Q: The target is a putative bacterial twitching motility protein, PilT: MKAVLDTNVLVAGLRSTQGVSHQLLLLENLGQRFTPLLSVPLFLEYEAVLKRSETGVPLAHQDVEIFLDMVLRHAEAVRLYYLWRPVLPDPGDDMVLELAIGGNAAAIVTFNTRDFAEGSKRFGIPILTPREFWRILQRTPT

The starting binder is an antibody Fv: VH: DVQLQESGPGLVKPSQSLSLTCSVTGYSINRYDVLNWIRQFPGNKLEWMGYILFNGDTLYNPSLKNRVSITRDTSKNQFFLKLNSVTAEDTARYYCTRADPYNEYWGQGTLVTVSA VL: DIVMTQSQKFMSTSVGDRVSITCKASQNVGGHVAWYQQKPGQSPKLLIYSGSTRNTGVPDRFTGSGSGTDFTLTINNMKSEDLADYFCQQGGAQTFTFGAGTKLELK

Co-folded model of the target and the binder:
Amino acid sequence: MKAVLDTNVLVAGLRSTQGVSHQLLLLENLGQRFTPLLSVPLFLEYEAVLKRSETGVPLAHQDVEIFLDMVLRHAEAVRLYYLWRPVLPDPGDDMVLELAIGGNAAAIVTFNTRDFAEGSKRFGIPILTPREFWRILQRTPT
Amino acid sequence: DVQLQESGPGLVKPSQSLSLTCSVTGYSINRYDVLNWIRQFPGNKLEWMGYILFNGDTLYNPSLKNRVSITRDTSKNQFFLKLNSVTAEDTARYYCTRADPYNEYWGQGTLVTVSA
Amino acid sequence: DIVMTQSQKFMSTSVGDRVSITCKASQNVGGHVAWYQQKPGQSPKLLIYSGSTRNTGVPDRFTGSGSGTDFTLTINNMKSEDLADYFCQQGGAQTFTFGAGTKLELK
Repeated sequence: MKAVLDTNVLVAGLRSTQGVSHQLLLLENLGQRFTPLLSVPLFLEYEAVLKRSETGVPLAHQDVEIFLDMVLRHAEAVRLYYLWRPVLPDPGDDMVLELAIGGNAAAIVTFNTRDFAEGSKRFGIPILTPREFWRILQRTPT
Repeated sequence: DVQLQESGPGLVKPSQSLSLTCSVTGYSINRYDVLNWIRQFPGNKLEWMGYILFNGDTLYNPSLKNRVSITRDTSKNQFFLKLNSVTAEDTARYYCTRADPYNEYWGQGTLVTVSA
Repeated sequence: DIVMTQSQKFMSTSVGDRVSITCKASQNVGGHVAWYQQKPGQSPKLLIYSGSTRNTGVPDRFTGSGSGTDFTLTINNMKSEDLADYFCQQGGAQTFTFGAGTKLELK
């Protein structure tokens, strides 16, 4: 099952071990139960956001780089440079949507389901919270 | 008010193909549903046959490889099972199911008998 | 191919009892076990997934436990409406595999 993880899912999963976002980032799930999709712009956003001090991720910059190398090793890289017309309120969310379309994702996983609602309607891509995606994974074979 | 209903021939001859339709009413097949075919043999044994996702990706039970295919028609709100080269051992009640993050829905099942 | 074994085909019980139905996997499936209930003339109904998570609308008298190879469905305070066939299912491999079922009967 291919999915695009919005950056806020990585933030939540690294800030707390007590939620489904953390579970999705564990190696028993990441690249095993589902395949995360990546593009160059999304990976650069992950690095920029996770290294930002106000994000509150309790990792040094070197540990963020190690984590992102692990994500990259378990992800499917999608070669798609999107420059489509803006569809969503946040241009960063357009990158997530364009990756999901270009990579034929089964879902976009995000806490910001409202921000993707118009894209979901227009392109028919499911927008799931981490909890909803976790529930689907628990009812599908690996 | 979601309902799934299986339809197709109740009798199929050996070596032919079994073709079933699952019709979904009260809800459009959406892009986050997992759509399965599951069968139940005489004696109540259950077997998962495979699924199809919104993006067209499929996964099949390896014990059925080369015989099973699952397809869909979103304009008709339907998905389909094809099972090739059937034998009497394929006699079962065939269910279609739909899983979303909140619910799992099952059809009533349709009995298919494989007999000469 | 993973075999799911439910060694008890039939279990006799009474209303109000605590009932435990067991299931054994032929290899480690982690916590990836579901439990289904099927009443006569009806389709199977999902009760438990991920070993211990109750599906929506399932009463809390149903509990799932175990991991690895040994799994248990427990019904606390058995009710007459709980008389059914119960199936375990693994999803820890690339397929779903079901047990042969356990039928609950009244004494």

How does it sit?

A: Mostly on the target's C-terminal helix and tail, from Glu132 to Thr142. The third heavy-chain loop meets the helix, both chains surround the tail, and the other heavy-chain loops reach Asn104 and Pro126. H: and L: mark the binder's heavy and light chains, each numbered sequentially. All structures and binding outcomes here are computed, not measured.

Q: Is phenylalanine in place of H:Tyr102, with proline in place of L:Gly92, an improvement or a regression?

A: A large predicted regression, with no reliable pose. Phenylalanine lacks the hydroxyl for tyrosine's hydrogen bond to the target's Glu132, and proline constrains a backbone that bonded to Thr142. Either could be responsible.

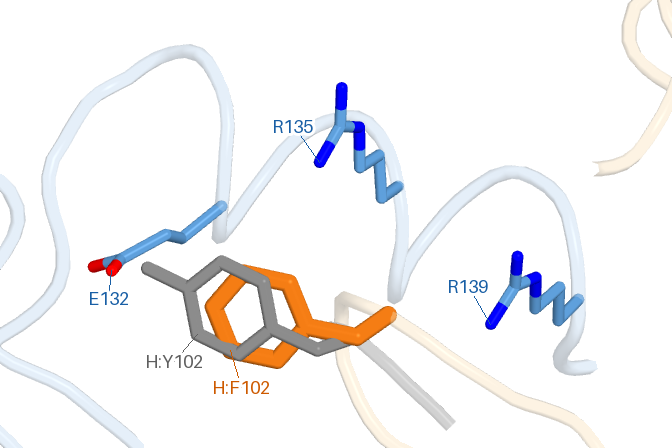
Phenylalanine in place of H:Tyr102 near the target's Glu132, Arg135 and Arg139, with the old side chain gray, the new orange and the target blue. These views use one predicted model apiece and draw its polar contacts as dashes; the text goes by what most predictions agree on, which may be fewer bonds.

Q: Does arginine in place of H:Tyr32, with proline in place of L:Ser50, give stronger, weaker or unchanged predicted binding?

A: Essentially unchanged, by prediction. Arginine keeps tyrosine's packing on the target's Pro126 and Leu128 and adds a salt bridge to Glu132. Proline still touches Gln138 but loses serine's hydrogen bond to it. Gain and loss may cancel, and the starting design remains the current lead.

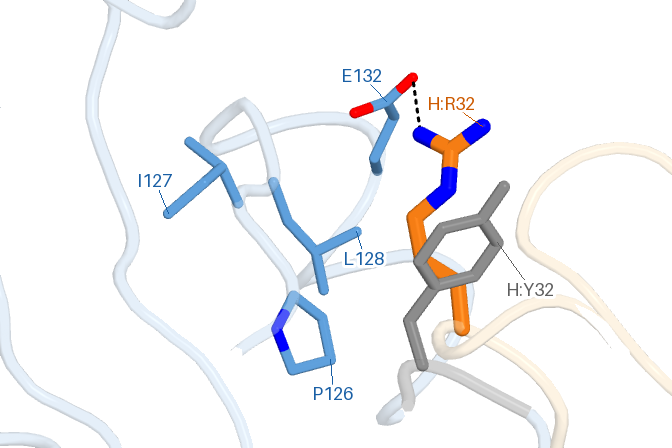
Arginine in place of H:Tyr32, with the target's Pro126, Leu128 and Glu132.

Q: Is binding worse or better with arginine in place of H:Tyr32 and isoleucine in place of H:Val34?

A: Neither, as modelled. Arginine again pairs with the target's Glu132 but leaves Pro126. The larger isoleucine extends valine's contact with Thr140 to Ile136 and Arg139, while L:Tyr49 loses Arg139. The new contacts bring no net benefit.

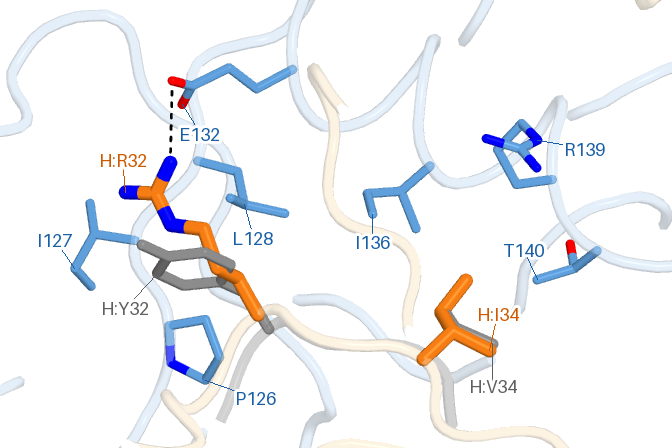
Arginine in place of H:Tyr32 and isoleucine in place of H:Val34, with the target's Leu128, Glu132, Ile136 and Thr140.

Q: What is the likely effect of tryptophan in place of H:Asp100 and aspartate in place of L:Asn55?

A: A large predicted loss, with the placement left uncertain. H:Asp100 made a backbone hydrogen bond to the target's Arg139, which L:Asn55 only grazed. A bulky indole might distort the loop, but the two changes cannot be separated.

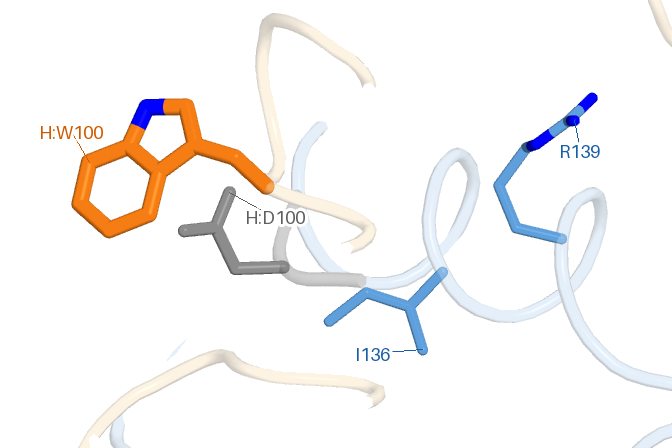
Tryptophan in place of H:Asp100, with the target's Ile136 and Arg139.

Q: With arginine in place of H:Tyr32 and glutamate in place of H:Asn55, does the binder attach better?

A: No, it is predicted to attach far less well, and finds no convincing pose. The arginine is tolerated in the earlier pairings, so suspicion falls on glutamate. H:Asn55 hydrogen-bonded with the target's Asn104, including its backbone, and a longer, charged side chain lacking the amide donor may not fit.

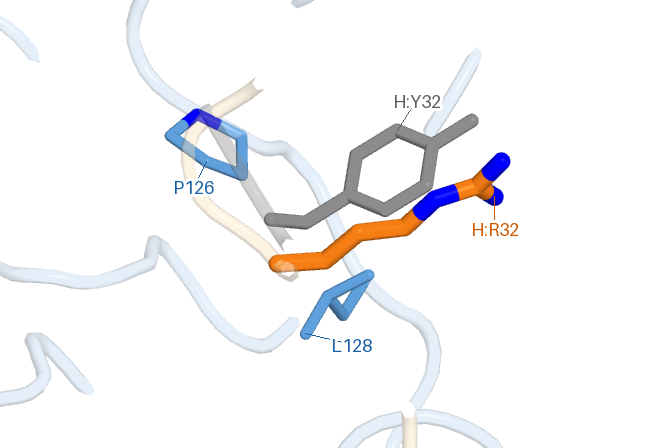
Arginine in place of H:Tyr32, laid onto the earlier design's pose by the target's Pro126 and Leu128.

Q: How do glutamate in place of H:Tyr32 and valine in place of H:Tyr102 affect the favourability of binding?

A: Its predicted favourability drops sharply, and no dependable pose emerges. Glutamate replaces a ring that lay on the target's nonpolar Pro126 and Leu128, and might repel nearby Glu132. Valine cannot supply H:Tyr102's hydrogen bond to Glu132. Both explanations are plausible.

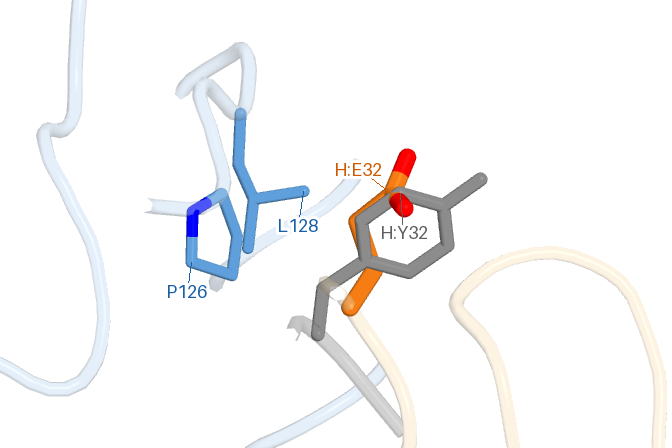
Glutamate in place of H:Tyr32, with the target's Pro126 and Leu128.

Q: Is leucine in place of H:Ala99 a step forward or back?

A: A predicted step forward, and this mutant becomes the current lead. Alanine scarcely reached the target's Ile136 and Arg139, whereas leucine packs against both, probably filling spare room beside the helix. The interface also shifts: H:Tyr32 gains the target's Met1 and Ala106, L:Gly91 and L:Gly92 give up backbone bonds to Thr142, and L:Gly91 bonds to Arg33 instead.

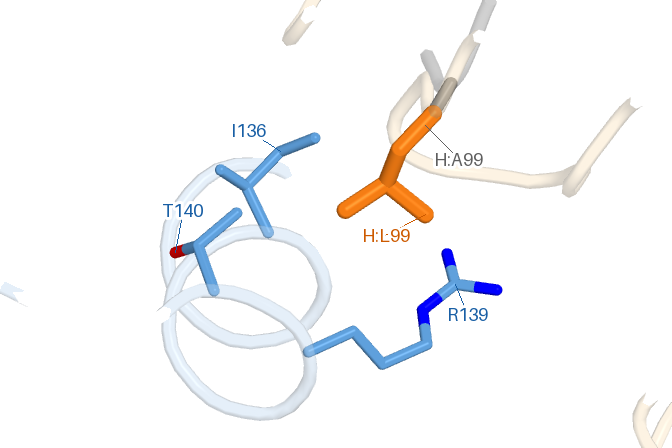
Leucine in place of H:Ala99, with the target's Ile136, Arg139 and Thr140.

Q: Stronger, weaker or unchanged with aspartate in place of H:Glu104 and tyrosine in place of L:His32?

A: Much weaker than the current lead, by prediction, with no trustworthy pose. Glutamate only brushed the target's Arg139, and histidine rested against Arg33. Those contacts do not explain so large a loss.

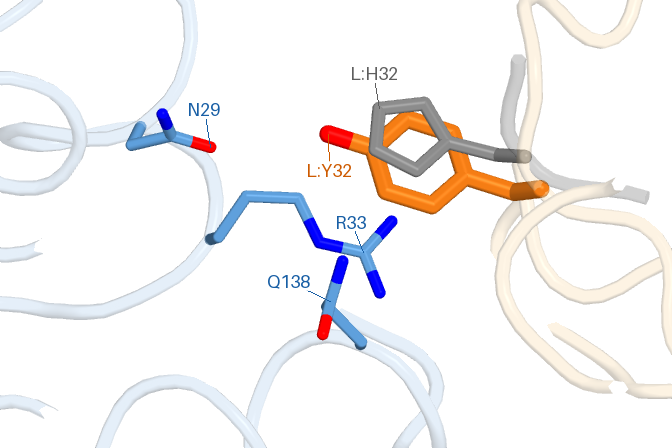
Tyrosine in place of L:His32, with the target's Asn29, Arg33 and Gln138.

Q: Is binding better or worse with tyrosine in place of L:Ser50 and isoleucine in place of L:Gln94?

A: Far worse in the model. Tyrosine lies against the target's Gln138 without serine's hydrogen bond, and isoleucine hardly reaches Thr142, where glutamine packed. Proline also lost that bond, in a mutant that held level, so tyrosine's bulk or the looser tail contact may matter more.

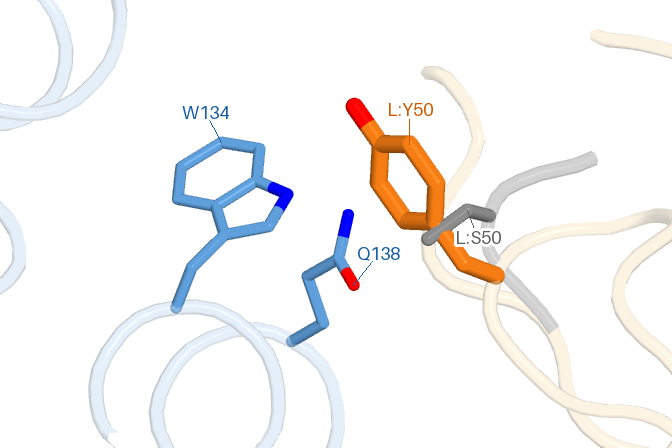
Tyrosine in place of L:Ser50, with the target's Trp134 and Gln138.

Q: What should we expect from lysine in place of H:Leu99 and glycine in place of L:Tyr49?

A: A steep loss in predicted binding, without a settled pose. Both original residues packed on the target's Arg139, and leucine on Ile136 too. Lysine would bring positive charge beside that arginine, while glycine removes a supporting ring altogether.

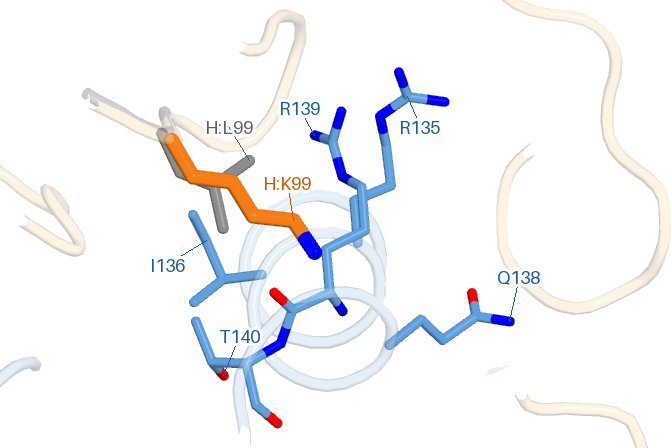
Lysine in place of H:Leu99, laid onto the earlier design's pose by the target's Ile136 and Arg139.

Q: Does the binder hold on better with lysine in place of H:Leu59 and phenylalanine in place of L:His32?

A: Yes, it is predicted to, and both changes join the current lead. Lysine keeps leucine's packing on the target's Pro141 and adds a hydrogen bond to the backbone of Thr142. Phenylalanine keeps Arg33 and also reaches Trp134 and Gln138, a patch that seems to suit a nonpolar ring. L:Ala93 gains a backbone bond to Thr142 too. Either change could carry the gain.

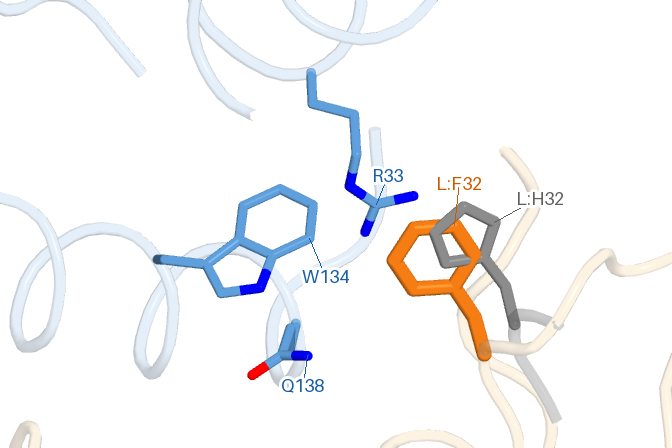
Phenylalanine in place of L:His32, with the target's Arg33, Trp134 and Gln138.

Q: How does favourability respond to phenylalanine in place of L:Asn55 and leucine in place of L:Phe96?

A: It goes up in the prediction, and both are kept. Asparagine had no consistent target contact, and the new ring only skims the target's Arg139. Leucine retains Thr140 and Pro141 but gives up Arg139. A smaller side chain might ease crowding, though the contacts offer no clear explanation.

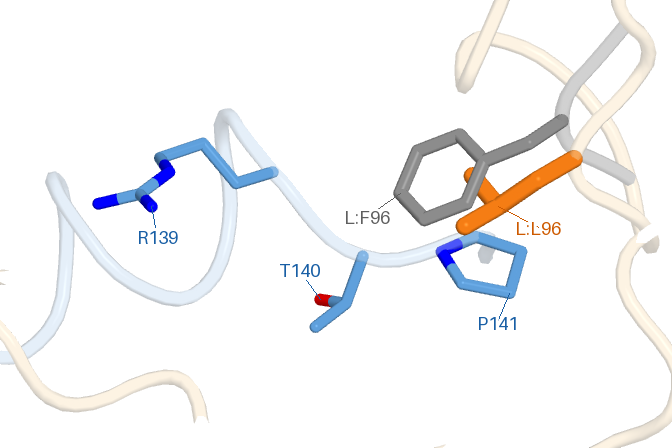
Leucine in place of L:Phe96, with the target's Arg139, Thr140 and Pro141.

Q: Is phenylalanine in place of H:Tyr32, with asparagine in place of L:Gln94, an improvement or a regression?

A: A predicted improvement, and both pass into the current lead. Phenylalanine covers the same nonpolar target residues as tyrosine now does, Met1, Ala106, Ala107, Pro126, Leu128 and Ile136, so the hydroxyl looks dispensable. L:Gln94 had only a faint touch on the tail, while asparagine makes a backbone hydrogen bond to Thr142. Neither change is isolated.

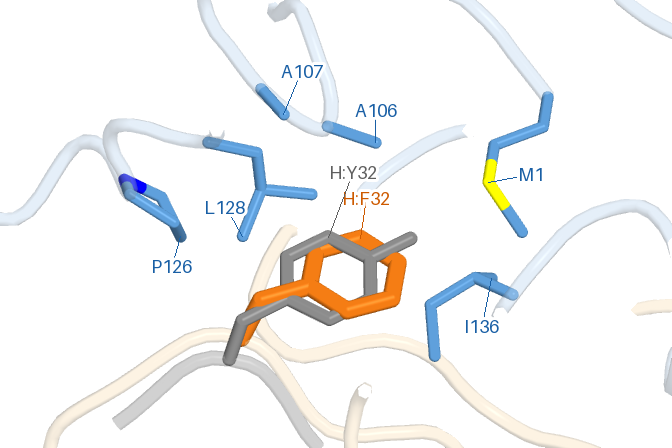
Phenylalanine in place of H:Tyr32, with the target's Met1, Ala106, Pro126, Leu128 and Ile136.

Q: Does arginine in place of L:Gly91 strengthen predicted binding, weaken it or leave it alone?

A: It weakens predicted binding, so the current lead stands. The backbone bond to the target's Arg33 survives, but the new side chain presses its positive charge close to Arg139. H:Asn103 gains a backbone bond to Arg139, yet H:Leu99 loses Ile136 and L:Leu96 loses Thr140. Repulsion and crowding probably outweigh the additions.

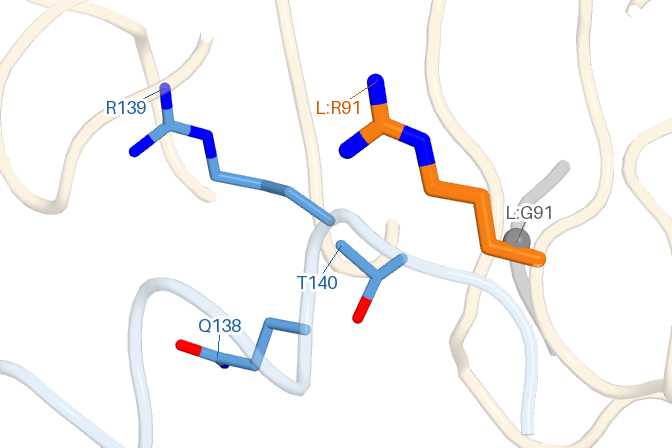
Arginine in place of L:Gly91, with the target's Gln138, Arg139 and Thr140.

Q: Is binding worse or better with histidine in place of both H:Phe54 and H:Glu104?

A: Much worse, as computed, with no credible pose. The phenylalanine lay on the target's Gly124, where a more polar ring may fit poorly. H:Glu104 was only marginally in contact with Arg139, but both mutants that replace it fare badly, so it may support its loop.

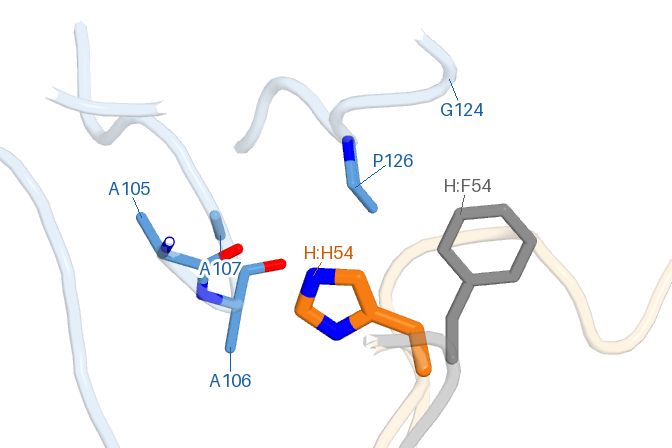
Histidine in place of H:Phe54, laid onto the earlier design's pose by the target's Ala106, Gly124 and Pro126.

Q: Which design comes out best overall?

A: The one carrying H:Phe32, H:Lys59, H:Leu99, L:Phe32, L:Phe55, L:Asn94 and L:Leu96. It is predicted to bind far better than the start, with a confidently modelled interface: VH: DVQLQESGPGLVKPSQSLSLTCSVTGYSINRFDVLNWIRQFPGNKLEWMGYILFNGDTKYNPSLKNRVSITRDTSKNQFFLKLNSVTAEDTARYYCTRLDPYNEYWGQGTLVTVSA VL: DIVMTQSQKFMSTSVGDRVSITCKASQNVGGFVAWYQQKPGQSPKLLIYSGSTRFTGVPDRFTGSGSGTDFTLTINNMKSEDLADYFCQQGGANTLTFGAGTKLELK

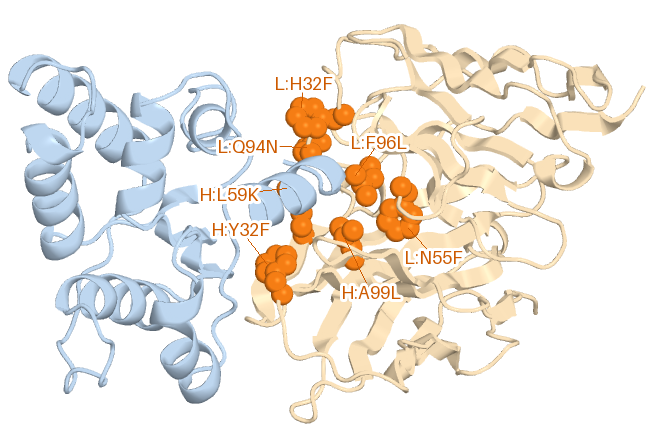
The final complex, with the target pale blue, the binder pale orange and the changed side chains as orange spheres.

Q: What does this target want from a binder?

A: The predictions favor nonpolar packing edged with hydrogen bonds. The clearest case is leucine at H:99, against the target's Ile136 and Arg139. The best design also sets phenylalanine at H:32 over the Pro126 and Leu128 patch, and another at L:32 against Arg33, Trp134 and Gln138. It holds the target's tail by packing with H:Trp48, H:Tyr51 and L:Leu96, and by hydrogen bonds from H:Lys59 and the backbones of L:Ala93 and L:Asn94.

They also favor keeping H:Tyr102 for the target's Glu132, H:Asn55 for Asn104 and L:Tyr49 for Arg139, along with H:Phe54, H:Asp100, H:Glu104 and a small residue at L:50, though that evidence comes from paired changes. They argue against a bulky, positive side chain crowding the target's Arg139, and against assuming that an extra salt bridge will improve predicted binding.